Engineer: Which surface of the target, a death-on-curing protein from Pseudomonadota, does this antibody Fv cover?

The target sequence: MGEVTEPVWIEAELALAIHDRQLAEHGGPIGVRDAAALESALGRPRNQWAYGESDLCALAAAYAYGVARNHPFTDGNKRTAWVLARLFLALNNVQVGFAPEDAIQMVLALASGSLGEGEVARWFKARLS

The starting design: VH: EVQLVESGGGLVQPGGSLRLSCAASEFTFSKYAMSWVRQAPGKGLEWVSVINNRGNTYYADSVKGRFTISRDNSKNTLYLQMNSLRAEDTGVYYCARVEKRNIAYWGQGTLVTVSS VL: DIQMTQSPSSLSASVGDRVTITCQASQDIISDLNWYQQKPGKAPKLLIFDARKLHTGVPSRFSASGSGTDFTFTISSLQPEDIATYYCHQTGSIPQTFGQGTRLEIK

Structure prediction before any mutation:
């Protein structure tokens, strides 16, 4: 049996702080539109890990996809989704490298709904340092 | 085809213990999360516990502290140790193989009756 | 815990009828929802996973749709062998939870 350390998870307080920062930097109405949707989105990667998912990029994708699709905030959901995914990887000592234009395209694809969760995971995997 | 065969059910008094077993075959047991789901007579389905392929375990609040899920990958067997049994634990207990998070394959079930 | 509420609790229909069952989650579960068929005395059988995908070997008369909190399961043309109780099942959170079931009978 291999040992896999449980990831450091993002709690609601941190997600709210990140969202507030995104609004301060990029504009948009503040506030949580649906607290249950936020709770559900933040719980999604923990649930995946509970059922055997060990790939940190897949778990990061679950954060991004859950926030982007559940729209827990009034505005800034896609940017927050992107930042939360990156923060999760950073908290768990995973380094990703990307050009700024790649990040912009990722956020736009999330916003449009053109990326699936598996595609987000593969995007991160392709950019591991 | 996936086969899951539960055993170990029976009649037990409140406060007693039982150990359920589930013999798995026709798949690579060690690759999959395995779950127990129960059904009280005439009632709906209730998720009980899961053990993933890493050995991490999770329980419903109603059984936490009393039930222990475990697996022996060398014997392709899933277990549920049930202690401090209560009348509300009465039901059919299904062994299940999990596909990602989806309970895709179920055994036939074994009946546990907790009665004075 | 996420509560799953099915409607109706029971239902009678004739062979050939279109049957619709609904399921509502107490929290947003995206598409993390399955549908099961359980015939009397048997274990549940997975019909549909991830809200709309047919499991292998499931007849095409079964379908489902929805996302978020509201989900629908449909049998396009009821057959005699479809007598069963049907359950929805959320997989987005631990503990996983099932709806209370919908008992389907043939008139």
């Amino acid at each position: 049996m291999g040992e896999v350390t449980e990831p450091v998870w993002i709690e609601a307080e941190l997600a709210l702080a990140i969202h507030d920062r995104q609004l301060a930097e990029h504009g948009g109405p503040i506030g949580v539109r649906d607290a249950a949707a936020l709770e559900s989105a933040l719980g999604r990667p923990r649930n995946q890990w509970a059922y055997g998912e060990s790939d940190l990029c897949a778990l990061a994708a679950a954060y991004a996809y859950g926030v982007a699709r559940n729209h827990p905030f009034t505005d800034g959901n896609k940017r927050t989704a992107w930042v939360l995914a990156r923060l999760f990887l950073a908290l768990n000592n995973v380094q990703v490298g990307f050009a700024p234009e790649d990040a912009i395209q990722m956020v736009l694809a999330l916003a449009s709904g053109s990326l699936g969760e598996g595609e987000v995971a593969r995007w991160f995997k392709a950019r591991l340092s | 085809e996936v086969q899951l065969v539960e055993s170990g059910g029976g009649l037990v008094q409140p406060g007693g213990s039982l150990r359920l077993s589930c013999a798995a075959s026709e798949f690579t047991f060690s690759k999959y999360a395995m779950s127990w789901v129960r059904q009280a007579p005439g009632k709906g389905l209730e998720w009980v516990s899961v053990i993933n392929n890493r050995g991490n375990t999770y329980y419903a609040d109603s059984v936490k502290g009393r039930f222990t899920i475990s697996r022996d990958n060398s014997k392709n067997t899933l277990y549920l140790q049930m202690n401090s049994l209560r009348a509300e634990d009465t039901g059919v207990y299904y062994c299940a193989r999990v596909e990602k998070r989806n309970i895709a394959y179920w055994g036939q079930g074994t009946l546990v009756t907790v009665s004075s | 815990d996420i509560q799953m509420t099915q409607s109706p609790s029971s239902l009678s229909a004739s062979v050939g009828d279109r049957v619709t069952i609904t399921c509502q989650a107490s929290q947003d579960i995206i598409s993390d929802l399955n549908w099961y068929q359980q015939k009397p005395g048997k274990a549940p059988k997975l019909l549909i996973f991830d809200a709309r995908k047919l499991h292998t070997g499931v007849p095409s008369r079964f379908s489902a749709s929805g996302s978020g909190t509201d989900f629908t399961f449909t049998i396009s043309s009821l057959q005699p062998e479809d007598i069963a109780t049907y359950y929805c099942h959320q997989t987005g959170s631990i503990p996983q939870t099932f709806g209370q079931g919908t008992r389907l009978e043939i008139k």

Analyst: Mainly a helical stretch from Ser40 to Tyr51 and the following loop, plus Tyr65 and Asn70. All structures and outcomes here are predictions, with no binding measurements behind them. Numbering is sequential along each chain. HC and LC mark heavy- and light-chain residues, and unmarked residues are the target's.

Engineer: One mutant combines HC tyrosine 58 to tryptophan and HC lysine 100 to glutamine. The tyrosine, in CDR-H2, rests on Ala50, and the lysine, in CDR-H3, grazes Tyr51. Gain, loss, or wash?

Analyst: A large predicted loss, with no reliable pose. Added bulk or lost charge could be responsible.

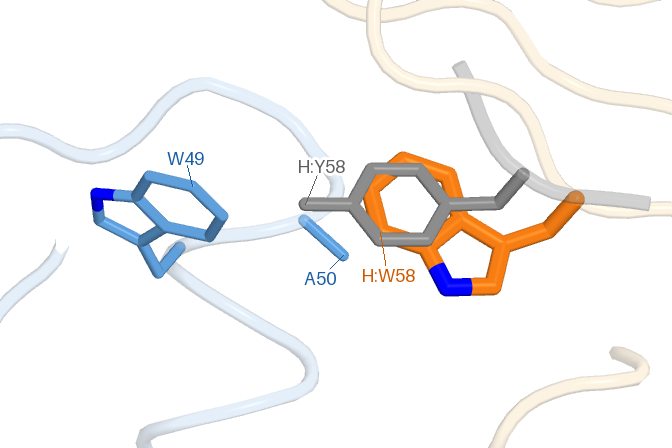
HC tyrosine 58 to tryptophan near Trp49 and Ala50, with the old side chain gray, the new orange and the target blue. These views use one predicted model apiece and draw its polar contacts as dashes; the description keeps to bonds found in a majority of the models.

Engineer: Is HC alanine 33 to tyrosine tolerated alongside HC asparagine 53 to aspartate? The alanine, in CDR-H1, brushes Tyr51, and the asparagine brushes Gly52.

Analyst: No, predicted affinity falls sharply, and the placement becomes uncertain. The ring may crowd Tyr51, though the new charge could also contribute.

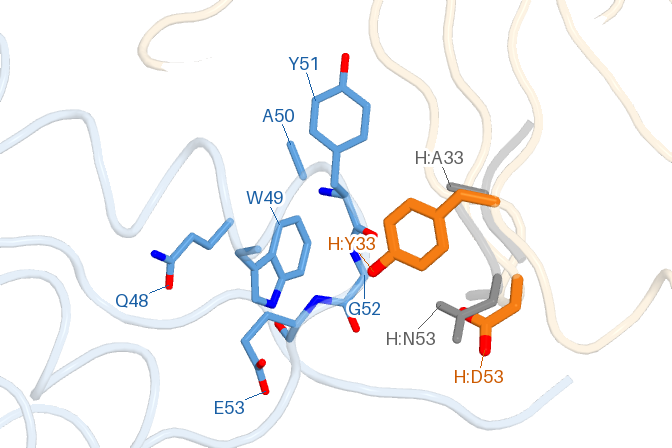
HC alanine 33 to tyrosine and asparagine 53 to aspartate, overlaid on the earlier pose near Tyr51 and Gly52.

Engineer: HC Arg101 lies against Asn47, Gln48 and Tyr51, close to Arg44. LC Gln96, in CDR-L3, packs and hydrogen-bonds with Tyr51. Would HC arginine 101 to tyrosine with LC glutamine 96 to arginine beat the starting design?

Analyst: Yes, by prediction, and both carry forward. HC Tyr101 hydrogen-bonds to Gln48 and Glu117, LC Arg96 bonds to Asn47 while touching Tyr51, and HC Lys100 gains a salt bridge to Glu53. Relieving repulsion from Arg44 may help, but neither replacement is isolated.

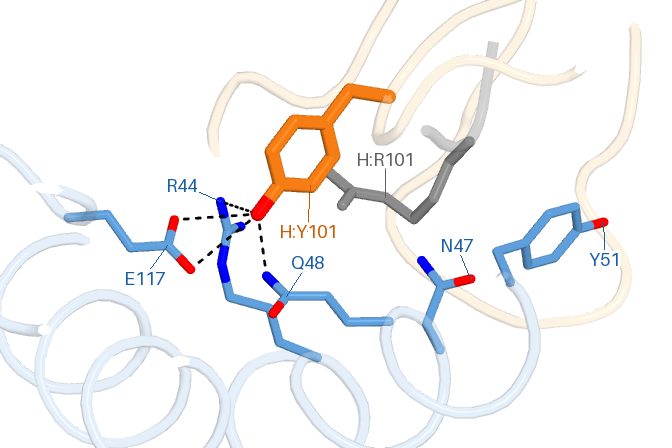
HC arginine 101 to tyrosine, with Arg44, Gln48 and Glu117.

Engineer: LC Ile30, in CDR-L1, now contacts Gly66 and Asn70. Does LC isoleucine 30 to leucine bind more or less avidly?

Analyst: More avidly in the model, so it stays. Leucine meets Tyr65, Arg69 and Asn70; branching farther from the backbone probably suits this helical surface.

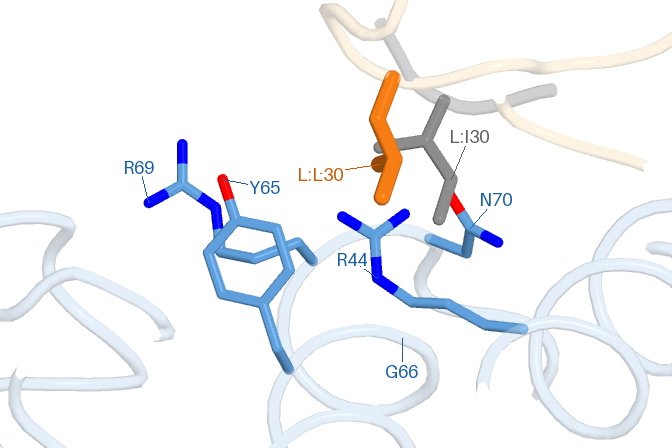
LC isoleucine 30 to leucine, with Tyr65, Arg69 and Asn70.

Engineer: Gain, loss, or wash for HC valine 50 to glutamate plus HC asparagine 52 to aspartate? Both CDR-H2 residues touch Tyr51, and the asparagine hydrogen-bonds to the backbone of Trp49 and Ala50.

Analyst: A heavy computed loss, without a dependable pose. Burying acids here is probably costly, and aspartate lacks asparagine's hydrogen-bond donor.

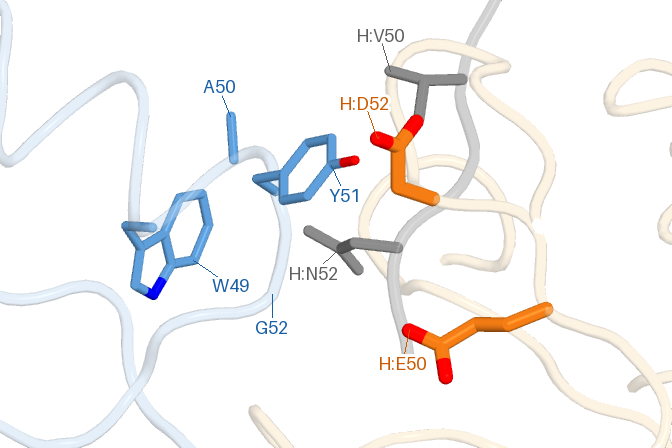
HC valine 50 to glutamate and asparagine 52 to aspartate, near Trp49, Ala50 and Tyr51.

Engineer: HC Ala33 now sits against Tyr51. Is HC alanine 33 to tryptophan tolerated?

Analyst: No, expected affinity drops steeply, and no convincing pose emerges. As with tyrosine here, there seems to be too little room for a ring.

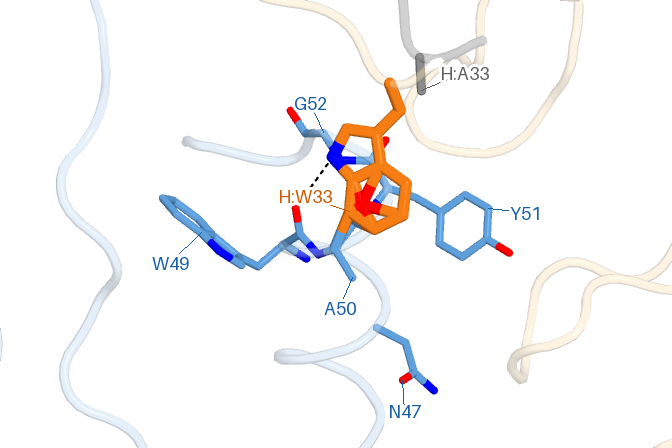
HC alanine 33 to tryptophan, near Ala50 and Tyr51.

Engineer: Would HC tyrosine 58 to histidine with LC arginine 96 to tyrosine beat the best design so far? The old residues contact Ala50 and the Asn47–Tyr51 pair, respectively.

Analyst: Probably not; it is predicted to fall far short, with no trustworthy placement. Either weaker packing on Ala50 or losing the arginine might explain it.

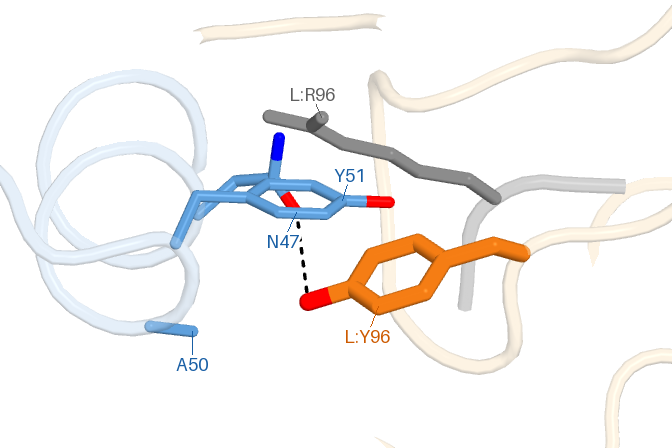
LC arginine 96 to tyrosine, with Asn47, Ala50 and Tyr51.

Engineer: More or less avid with HC asparagine 52 to serine and LC glutamine 27 to phenylalanine? The asparagine holds the Trp49–Ala50 backbone, and the glutamine hydrogen-bonds to Ser40.

Analyst: Much less avid, by prediction, and the pose is unresolved. Serine may be too short, and phenylalanine cannot make the Ser40 bond; their effects are inseparable here.

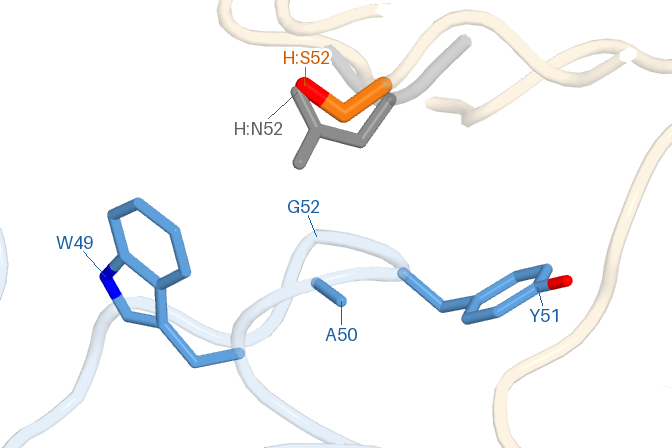
HC asparagine 52 to serine, with Trp49 and Ala50.

Engineer: A quick check on LC proline 95 to alanine, where the proline makes no lasting target contact: gain, loss, or wash?

Analyst: A predicted gain, which is kept. Alanine makes no lasting contact either, but LC Ile94 gains Ala50 packing and a backbone bond to Tyr51, and framework HC Trp47 bonds to Tyr51. Some hydrogen bonds elsewhere disappear. Removing proline's constraint may let CDR-L3 settle differently.

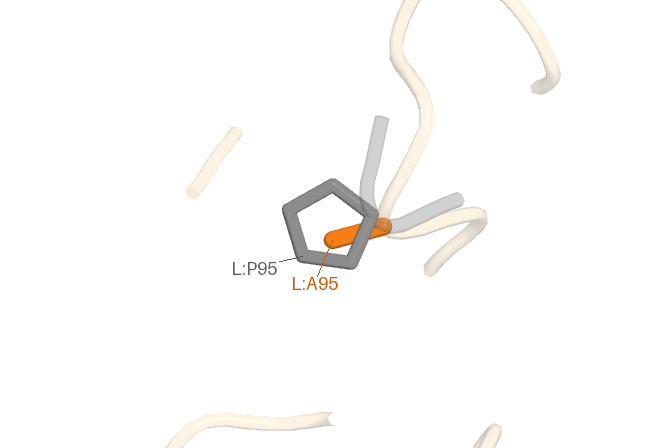
LC proline 95 to alanine, with no target residue close enough to draw.

Engineer: HC Val98, in CDR-H3, leans on Tyr51. Is HC valine 98 to isoleucine tolerated?

Analyst: Yes, with predicted affinity about unchanged. Isoleucine touches the same ring, so the extra carbon apparently adds little. Valine stays.

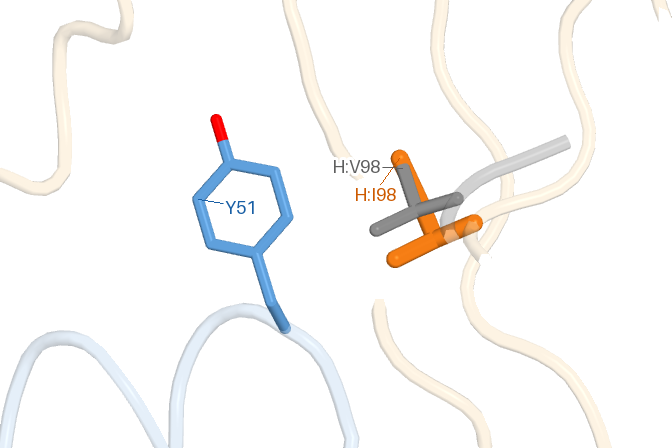
HC valine 98 to isoleucine, beside Tyr51.

Engineer: Would LC isoleucine 94 to proline with LC arginine 96 to glycine beat the best design so far? Both touch Asn47 and Tyr51, and the isoleucine also meets Ala50.

Analyst: No, it is expected to fall well short. Both new residues make backbone bonds to Tyr51, but neither holds Asn47, and HC Ala33 and HC Trp47 lose Tyr51. The pocket around that ring probably loosens.

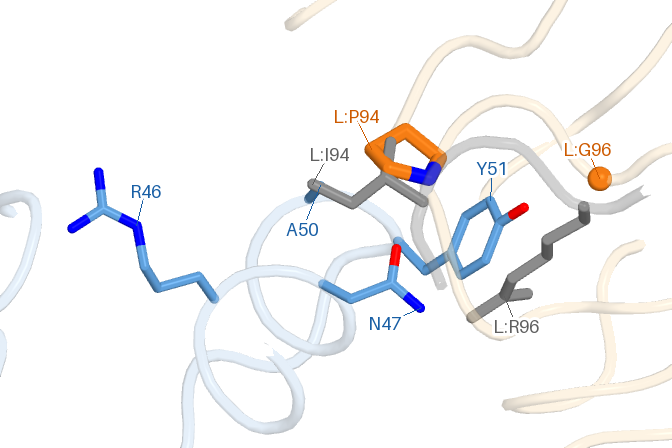
LC isoleucine 94 to proline and arginine 96 to glycine, with Asn47, Ala50 and Tyr51.

Engineer: What about LC arginine 96 to valine alone, replacing the residue that spans Asn47 and Tyr51? More or less avid?

Analyst: Far less avid in the model. Valine still touches Tyr51 but cannot hydrogen-bond to Asn47 with its side chain. Nonpolar packing alone seems insufficient.

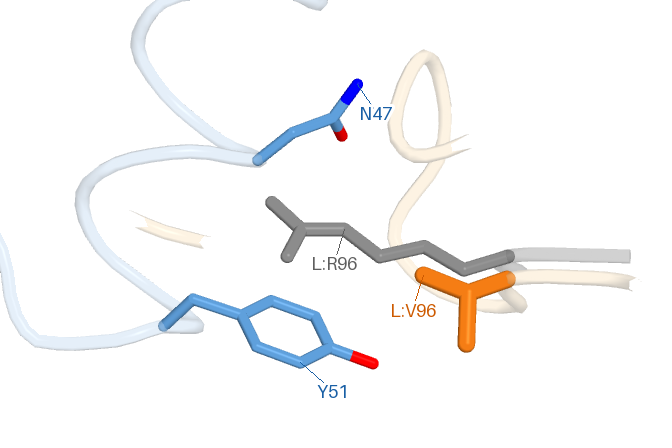
LC arginine 96 to valine, with Asn47 and Tyr51.

Engineer: HC Asn56 rests on Trp49, and LC Gly92 skims Asn47. Gain, loss, or wash for HC asparagine 56 to alanine plus LC glycine 92 to alanine?

Analyst: A computed gain, and both are adopted. HC Ala56 keeps Trp49, LC Ala92 makes a backbone bond to Asn47, and HC Tyr101 switches its hydrogen bond from Gln48 to Glu53. A methyl may suit the tryptophan ring, or a firmer CDR-L3 may help.

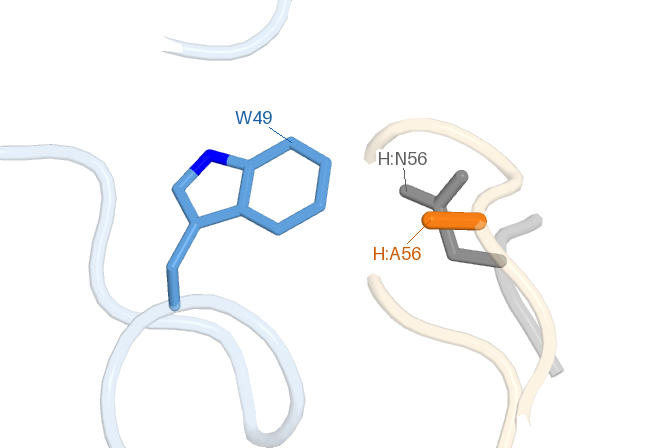
HC asparagine 56 to alanine, beside Trp49.

Engineer: Is HC valine 50 to phenylalanine tolerated, where valine lines the space around Tyr51?

Analyst: No, predicted affinity falls. Phenylalanine touches Ala50 as well as Tyr51, but HC Ala33 and HC Trp47 lose Tyr51. The bulkier group probably disturbs its seating.

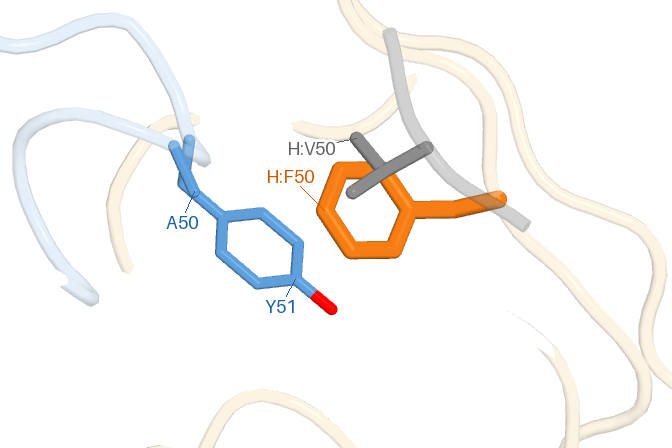
HC valine 50 to phenylalanine, with Ala50 and Tyr51.

Engineer: Would LC alanine 95 to proline with LC arginine 96 to glutamine beat the best design so far? That restores two starting residues; only the arginine contacts the target, at Asn47 and Tyr51.

Analyst: No, it is modelled as far weaker. Glutamine keeps both partners, but LC Ala92 and LC Ile94 lose their backbone bonds to the target. Loop shape, lost charge or both may matter.

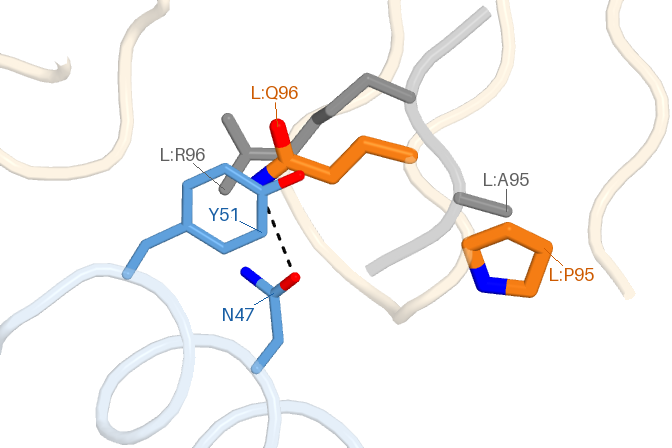
LC alanine 95 to proline and arginine 96 to glutamine, with Asn47 and Tyr51.

Engineer: And LC arginine 96 to lysine, at that same Asn47–Tyr51 contact? More or less avid?

Analyst: About equally avid, by prediction, so arginine remains. Lysine preserves both the Asn47 bond and the Tyr51 packing, suggesting that a long, positively charged donor suits this position.

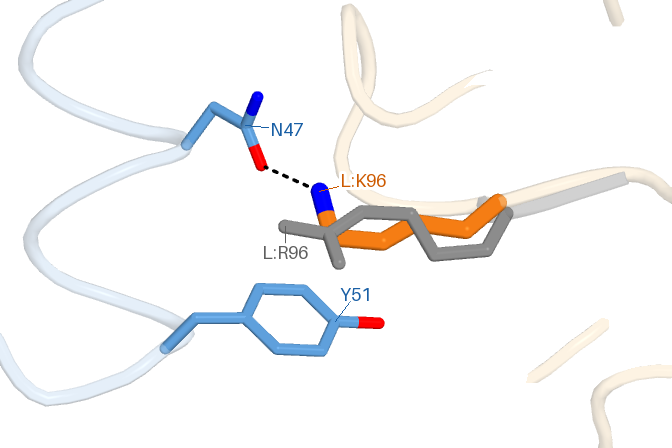
LC arginine 96 to lysine, with Asn47 and Tyr51.

Engineer: Gain, loss, or wash for LC serine 93 to glutamine with LC isoleucine 94 to leucine? The serine grazes Asn47; the isoleucine contacts Asn47 and Ala50, with a backbone bond to Tyr51.

Analyst: A predicted wash, so neither is kept. Glutamine stays peripheral, while leucine retains those contacts and adds Tyr51 packing, apparently filling much the same role.

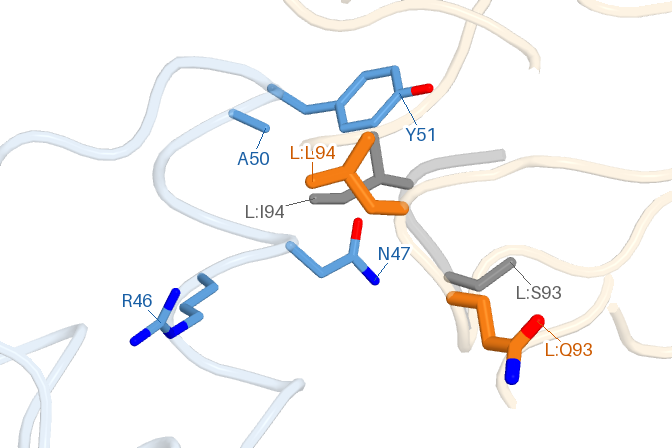
LC serine 93 to glutamine and isoleucine 94 to leucine, with Asn47, Ala50 and Tyr51.

Engineer: Which design comes out best overall?

Analyst: The one with HC Ala56 and Tyr101, and LC Leu30, Ala92, Ala95 and Arg96. It is predicted to bind far better than the start, with a confidently modelled interface.

Its sequences: VH: EVQLVESGGGLVQPGGSLRLSCAASEFTFSKYAMSWVRQAPGKGLEWVSVINNRGATYYADSVKGRFTISRDNSKNTLYLQMNSLRAEDTGVYYCARVEKYNIAYWGQGTLVTVSS VL: DIQMTQSPSSLSASVGDRVTITCQASQDILSDLNWYQQKPGKAPKLLIFDARKLHTGVPSRFSASGSGTDFTFTISSLQPEDIATYYCHQTASIARTFGQGTRLEIK

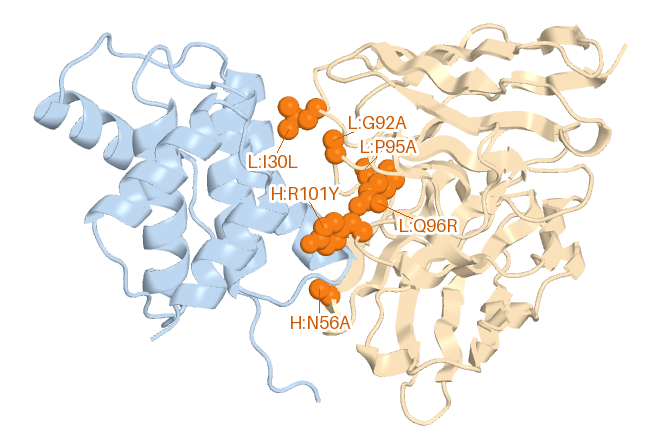
The final complex, with the target pale blue, the binder pale orange and side chains differing from the start as orange spheres.

Engineer: So what does this target want from a binder?

Analyst: The predictions favor a snug pocket for Tyr51: small HC Ala33, modest aliphatic side chains at HC 50 and 98, and a hydrogen bond from HC Trp47. LC 96 does best as arginine or lysine, spanning Tyr51 and Asn47, with alanine at LC 95 and an aliphatic residue at LC 94. The CDR-L3 backbone also holds Asn47.

Around that core, they favor leucine at LC 30, and the best design has neutral HC Tyr101 against Gln48 and Glu53, and LC Asp32 paired with Arg44. HC Asn52 and HC Tyr58 look worth keeping, though neither was changed alone. The predictions disfavor aromatic bulk at HC 33 or 50, paired acids at HC 50 and 52, and short or uncharged side chains at LC 96.